Interviewer: One glutamate stands out on this target, a bacterial DUF2442 domain-containing protein: the starting nanobody meets it with lysine, arginine, threonine and tryptophan together.

The target is: MNKKHFRINSVEPLPDYKLRISFADETTFELSLAEWIKTSRALSPLKDPELFAKARVGFAGASVEWVQDELDLAADNLRNLAVEQAGGIGHERIRNWLHETGLTLNQAADALGISRRMLIYYRDGEKPVPRHIWLACLGWEATRPKDPKLLPERIPSVQEYAAIHQS

The starting nanobody is: QVQLVESGGGLVRTGGSLRLSCAASGSISLNFNWKWYRQAPGLQREWIATIPFYGSIRYASSVEGRFTGSRENEETVYLYLNNLEPEDTAVYYCEVYDTFSGDGYWGQGTQVTVSS

A model of the two together, with the target as the first chain:
């Protein structure tokens, strides 16, 4: 069963390879597929505006489709793209960060100073990822503690942090 | 099923440059994120770059400014290695990673050796 934030209620194709999508969690986004269409051979047929205009909600709201079973985009990927284009931090950044670091969920939650449950909410796209959580992910990578559970004995000031990484 | 082949490694002097490539065959999903890792002898595998299906490429701080990734198409990505140092000596791997399934597919790796 797909979660409300990954279930599409409606899709409206717009000019210039844009879509207006509403999700079952009562959110609505306007997003652009232009870059995906430009860079993907599989999506290149969507350059045809007549085909692009045929966008519809796929089975159970799990996708936007143009050609049934042949040309569609998954709702979770579209949600992530929409959140990112709106200036937010998509859940895929958290999933990628966990994979890139190799941290277990417990280690990652400890490293970020949040509960395991809250980390799962961010990872799964159920709650918006706060800017400070993403900055903490970047900060962890920049310092790469030898024990991934630990921060430095003292959290450095902005000035101290900048000096460690000499820009 | 996805098969990945890295290429472009070799021996280069300090300060040199290389272009690595990763080519995929088999079933390719648009949901996959492409990643570059490296592993020096006796060390743990180190993440280098993530080339997402959409959005900006991210780099590990150890290589930012020196390494540049790019996506040629949904089947091929590159990693440009510039200003190479002996510490960059490693086997470089690409991975195609699906953030929802958690499945990852790895290539065999390509050796990069940087001499002083």

Which residue is it?

Designer: Target Glu100, on a mostly helical surface, numbering each chain sequentially. Every structure and outcome here is computational, with a model's interface score judging each mutant in place of an assay. Each is compared with the parent, the best design so far.

Interviewer: What does p.Tyr54Trp + p.Tyr97Asn do?

Designer: It is predicted to impair binding greatly. In the parent, CDR2 Tyr54 rests against target Trp36 and Leu81, and CDR3 Tyr97 against target His99. The mutant has no reliable placement, so neither substitution can be singled out.

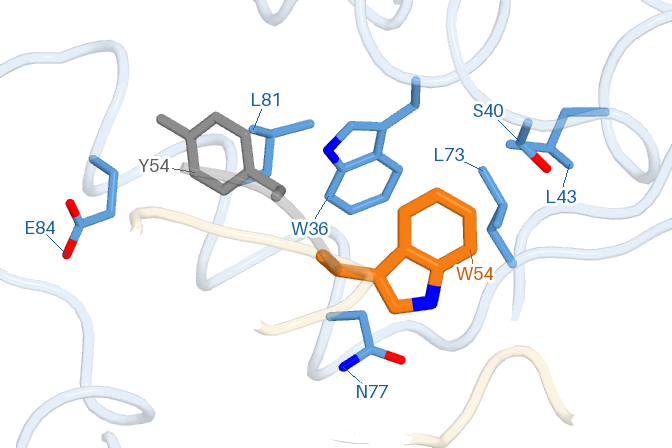
The p.Tyr54Trp site near target Trp36 and Leu81, with the old side chain gray, the new orange and target residues blue. Dashes in these pictures mark polar contacts in a single prediction; the text goes by what most predictions agree on, which may be fewer bonds.

Interviewer: And p.Pro52Ser + p.Tyr54Trp + p.Asp98Asn?

Designer: That is far superior by the score and becomes the parent. Trp54 keeps the aromatic contact with target Trp36 but leaves Leu81. The nanobody shifts, and its framework Arg71 gains a hydrogen bond to the backbone of target Thr39. Positions 52 and 98 make no consistent contact before or after, so credit is unclear. Trp54 is tolerated here, casting suspicion on the earlier Asn97.

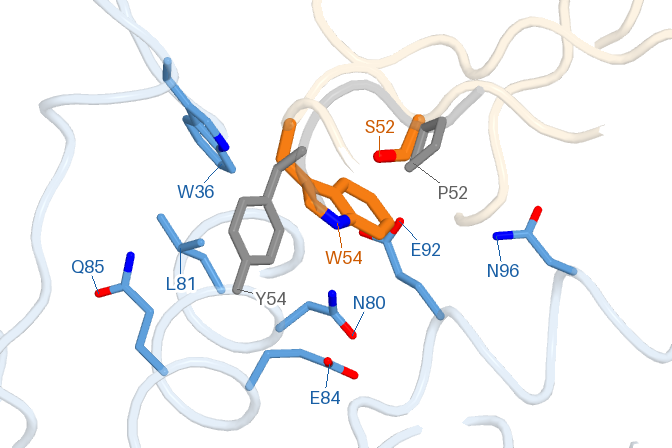
p.Tyr54Trp and p.Pro52Ser, with target Trp36, Asn80 and Leu81.

Interviewer: What about p.Lys35Thr + p.Arg58Ile?

Designer: It is expected to hurt badly, and the parent stays. CDR1 Lys35 and CDR2 Arg58 both form salt bridges with target Glu100. Lys35 also hydrogen-bonds to target Asn96, while Arg58 pairs with target Glu141 and lies against Trp134. Removing both positive charges from this acidic patch plausibly explains why no dependable pose remains.

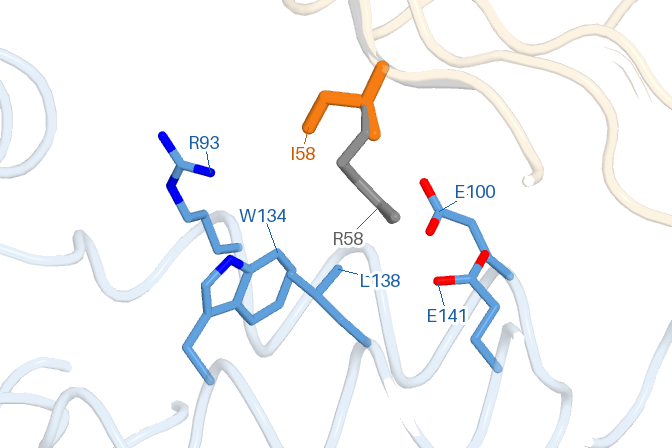
p.Arg58Ile overlaid on the parent's pose, near target Glu100, Trp134 and Glu141.

Interviewer: How does p.Lys35Tyr + p.Thr99Leu fare?

Designer: It is much less likely to bind, by the model, and its position is uncertain. Tyrosine cannot replace lysine's salt bridge. CDR3 Thr99 touches target Arg95 and hydrogen-bonds to it through the backbone, an arrangement bulkier leucine might disturb.

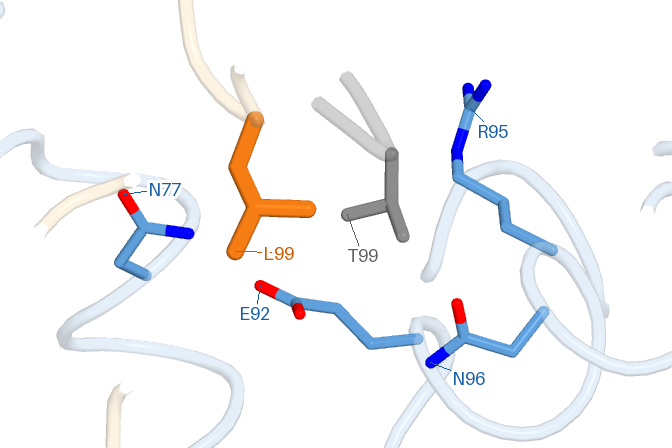
p.Thr99Leu overlaid on the parent's pose, near target Glu92 and Arg95.

Interviewer: And p.Leu30Ile + p.Phe100Ser?

Designer: This is predicted to improve binding and is carried forward. CDR1 position 30 moves from target Leu43 to Trp36 and Leu73, still hydrophobic company. CDR3 position 100 trades packing on target Phe6 and Asp76 for a hydrogen bond to Asp76, and a carboxylate may well prefer a hydroxyl to a ring. Elsewhere, binder Ser61 gains a backbone hydrogen bond with target Glu141, while Arg58 loses its bridge to that glutamate and Thr99 stops packing against target Arg95.

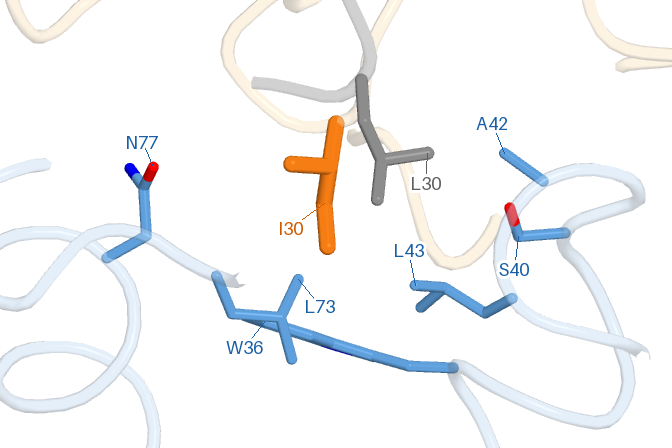
p.Leu30Ile among target Trp36, Leu43 and Leu73.

Interviewer: What happens with p.Asn33Ala + p.Phe53Leu + p.Tyr97Arg?

Designer: The mutant is far inferior by the score, with no trustworthy pose. Binder Asn33 only grazes target Asn96, but Phe53 sits against target Ser40 and Tyr97 against His99. Losing two aromatic surfaces could be the cost.

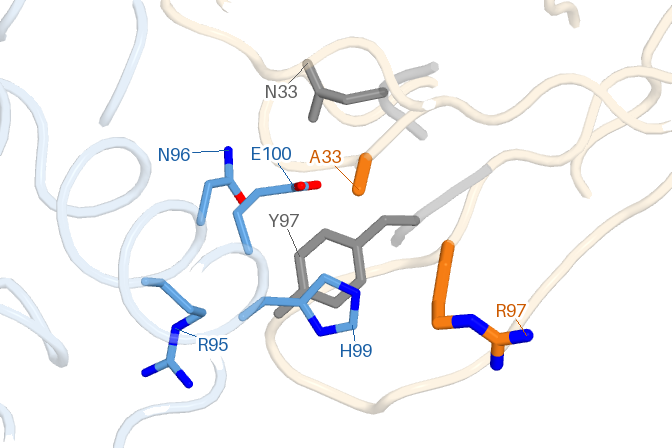
p.Tyr97Arg and p.Asn33Ala, near target Arg95, Asn96 and His99.

Interviewer: And p.Asn31Ser + p.Ser100Phe?

Designer: A large drop in binding is predicted, with no settled placement. Binder Asn31 just brushes target Asn77, while restoring phenylalanine removes the hydroxyl that bonds to target Asp76. Earlier parents accommodate Phe100, though, so it may not be the whole cause.

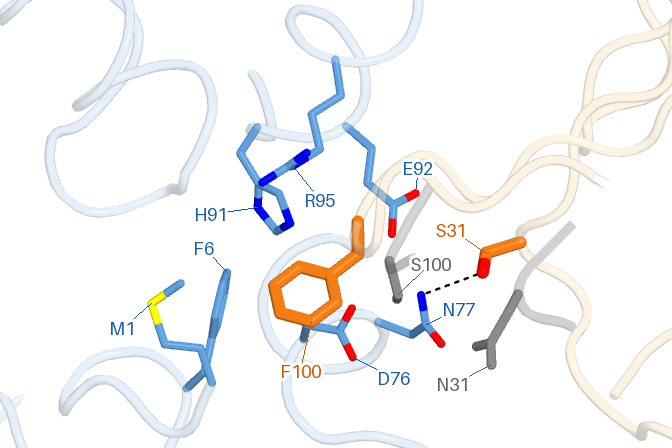
p.Ser100Phe and p.Asn31Ser, near target Phe6, Asp76 and Asn77.

Interviewer: What of p.Asn33Gly + p.Ser100Asn?

Designer: That is expected to hurt severely, leaving the pose unresolved. Asparagine can donate hydrogen bonds, but may not meet target Asp76 with serine's geometry. Glycine could also loosen CDR1.

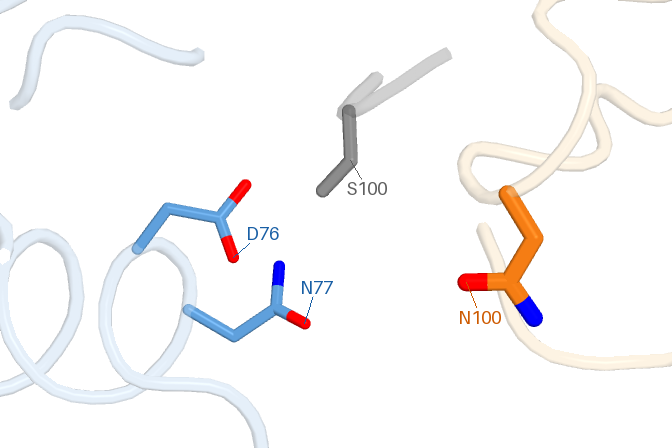
p.Ser100Asn overlaid on the parent's pose, beside target Asp76 and Asn77.

Interviewer: And p.Ser27Ile + p.Ile30Leu + p.Tyr97Leu?

Designer: By the model, it is far less likely to bind and cannot be placed reliably. CDR1 Ser27 scarcely reaches target Arg41, and earlier parents accept Leu30, although Ile30 now fits against target Trp36 and Leu73. Losing tyrosine's ring beside target His99 is again a suspect.

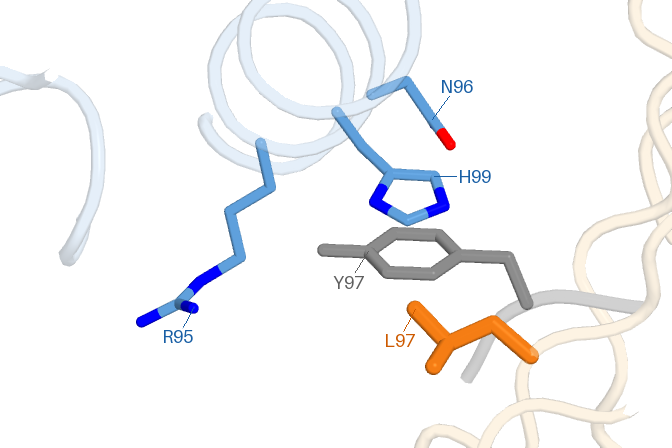
p.Tyr97Leu overlaid on the parent's pose, near target His99.

Interviewer: How about p.Ser27Tyr + p.Thr99Arg?

Designer: It is greatly inferior by the score, without a credible pose. Both substitutions enlarge small residues: Ser27 near target Arg41, and Thr99, now resting on target Glu92. Arginine might pair with that glutamate, but crowding or repulsion from target Arg95 could outweigh this.

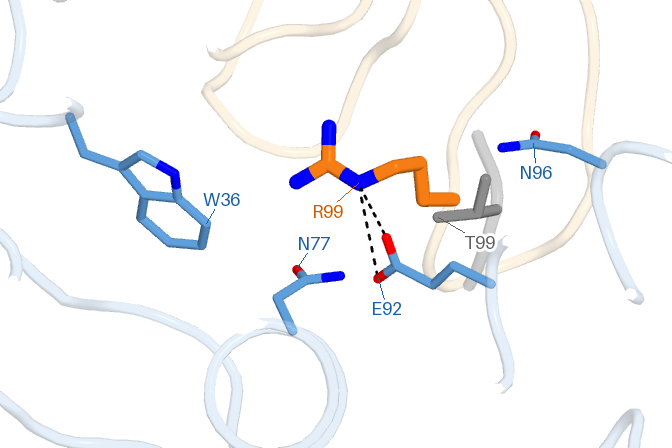
p.Thr99Arg near target Glu92 and Asn96.

Interviewer: What does p.Glu95Asn do alone?

Designer: It is predicted to impair binding sharply, and the docking becomes uncertain. CDR3 Glu95 lies against target His99 and hydrogen-bonds to it. Asparagine is shorter and neutral, so reach, charge or both probably matter. Here the loss belongs to one substitution.

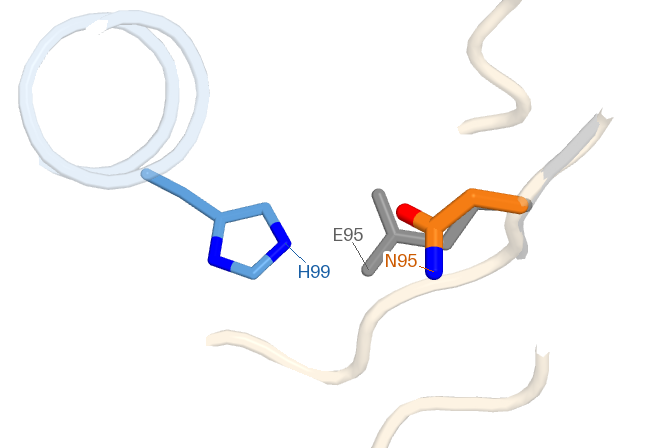
p.Glu95Asn overlaid on the parent's pose, beside target His99.

Interviewer: And p.Ser27Asp + p.Asn33Ala?

Designer: It is expected to hurt greatly, yielding no dependable pose. These binder residues make only glancing contact with target Arg41 and Asn96, respectively, so the contacts do not explain the result.

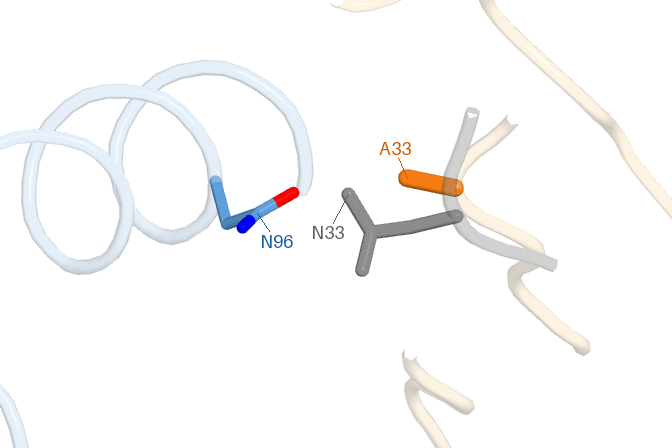
p.Asn33Ala overlaid on the parent's pose, near target Asn96.

Interviewer: What about p.Gly102Asp?

Designer: That is expected to help and becomes the parent. CDR3 Gly102 has no lasting contact, whereas aspartate forms a salt bridge with target Arg95. The added charge pair is the likely reason for the gain.

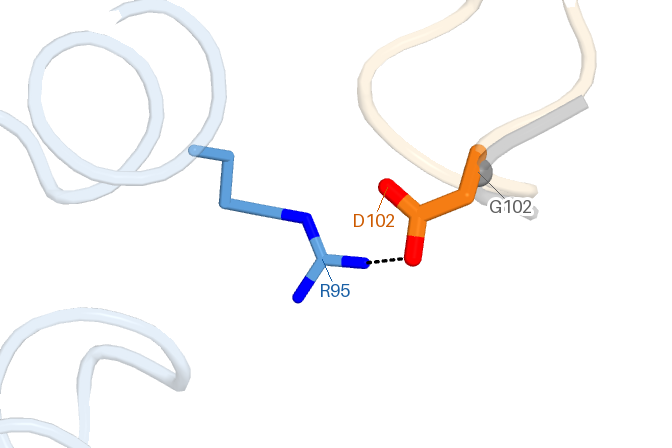
p.Gly102Asp beside target Arg95.

Interviewer: And p.Asn31Lys + p.Asn33Tyr?

Designer: The mutant is more likely to bind, by the model, and both substitutions are kept. Binder Asn31 hydrogen-bonds to target Asn77 in this parent, and lysine preserves that link. Tyr33 turns a marginal contact into packing against target Glu92 and Asn96, plus a hydrogen bond to Glu92. Binder Ile30 also picks up target Asn77, and Phe53 target Thr39. Tyrosine's reach looks useful, though its share is not isolated.

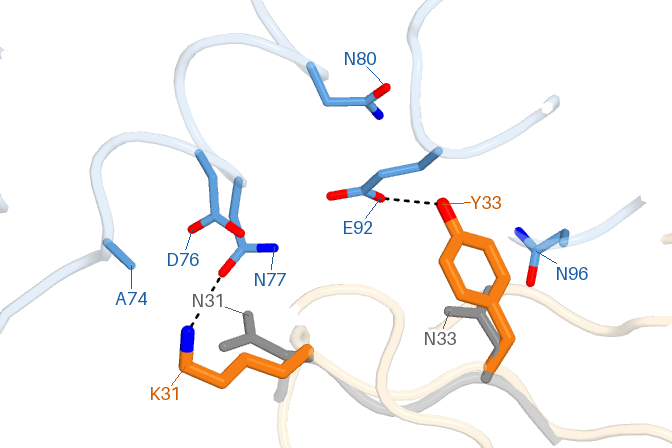
p.Asn33Tyr and p.Asn31Lys, with target Asn77, Glu92 and Asn96.

Interviewer: How does p.Arg58Leu + p.Tyr97Leu compare?

Designer: It is far inferior by the score, with no secure placement. Leucine cannot reproduce Arg58's salt bridge to target Glu100, even if it could pack against Trp134, and the ring beside target His99 goes too.

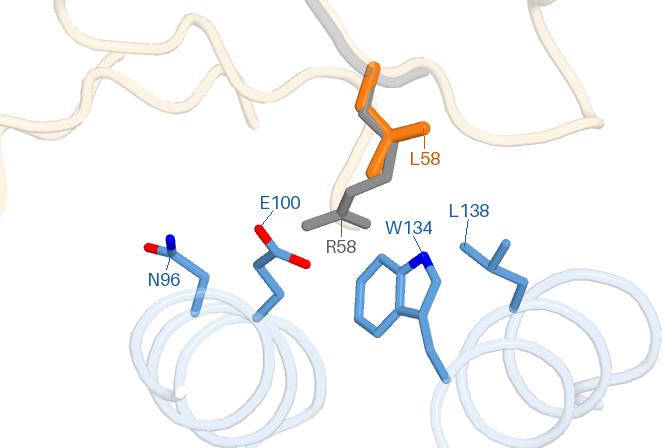
p.Arg58Leu overlaid on the parent's pose, near target Glu100 and Trp134.

Interviewer: Which design is best overall?

Designer: The one with p.Leu30Ile + p.Asn31Lys + p.Asn33Tyr + p.Pro52Ser + p.Tyr54Trp + p.Asp98Asn + p.Phe100Ser + p.Gly102Asp. It is far superior to the start by the score, and its interface is confidently modelled.

Its sequence is: QVQLVESGGGLVRTGGSLRLSCAASGSISIKFYWKWYRQAPGLQREWIATISFWGSIRYASSVEGRFTGSRENEETVYLYLNNLEPEDTAVYYCEVYNTSSDDGYWGQGTQVTVSS

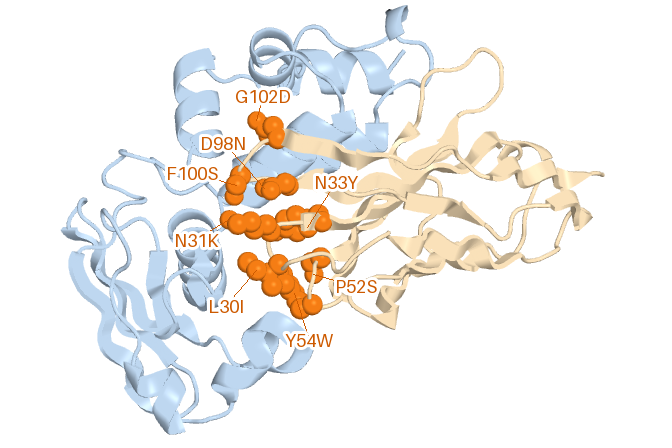
The final complex, with the target pale blue, the binder pale orange and side chains differing from the start as orange spheres.

Interviewer: What does this target want from a binder?

Designer: The predictions favor matched charges: binder Lys35 and Arg58 at target Glu100, Asp102 at target Arg95, and framework Glu74 and Glu75 at target Arg41. They favor hydrophobic Ile30 and Trp54 against target Trp36, and Glu95 with aromatic Tyr97 against target His99. Binder Lys31, Tyr33 and Ser100 supply hydrogen bonds to target Asn77, Glu92 and Asp76, respectively.

Only Glu95 and Asp102 have support from single substitutions. With that caution, the predictions argue against neutralizing binder positions 35, 58 or 95, removing the ring at 97, shrinking 33, or enlarging the small polar residues at 27, 99 and 100.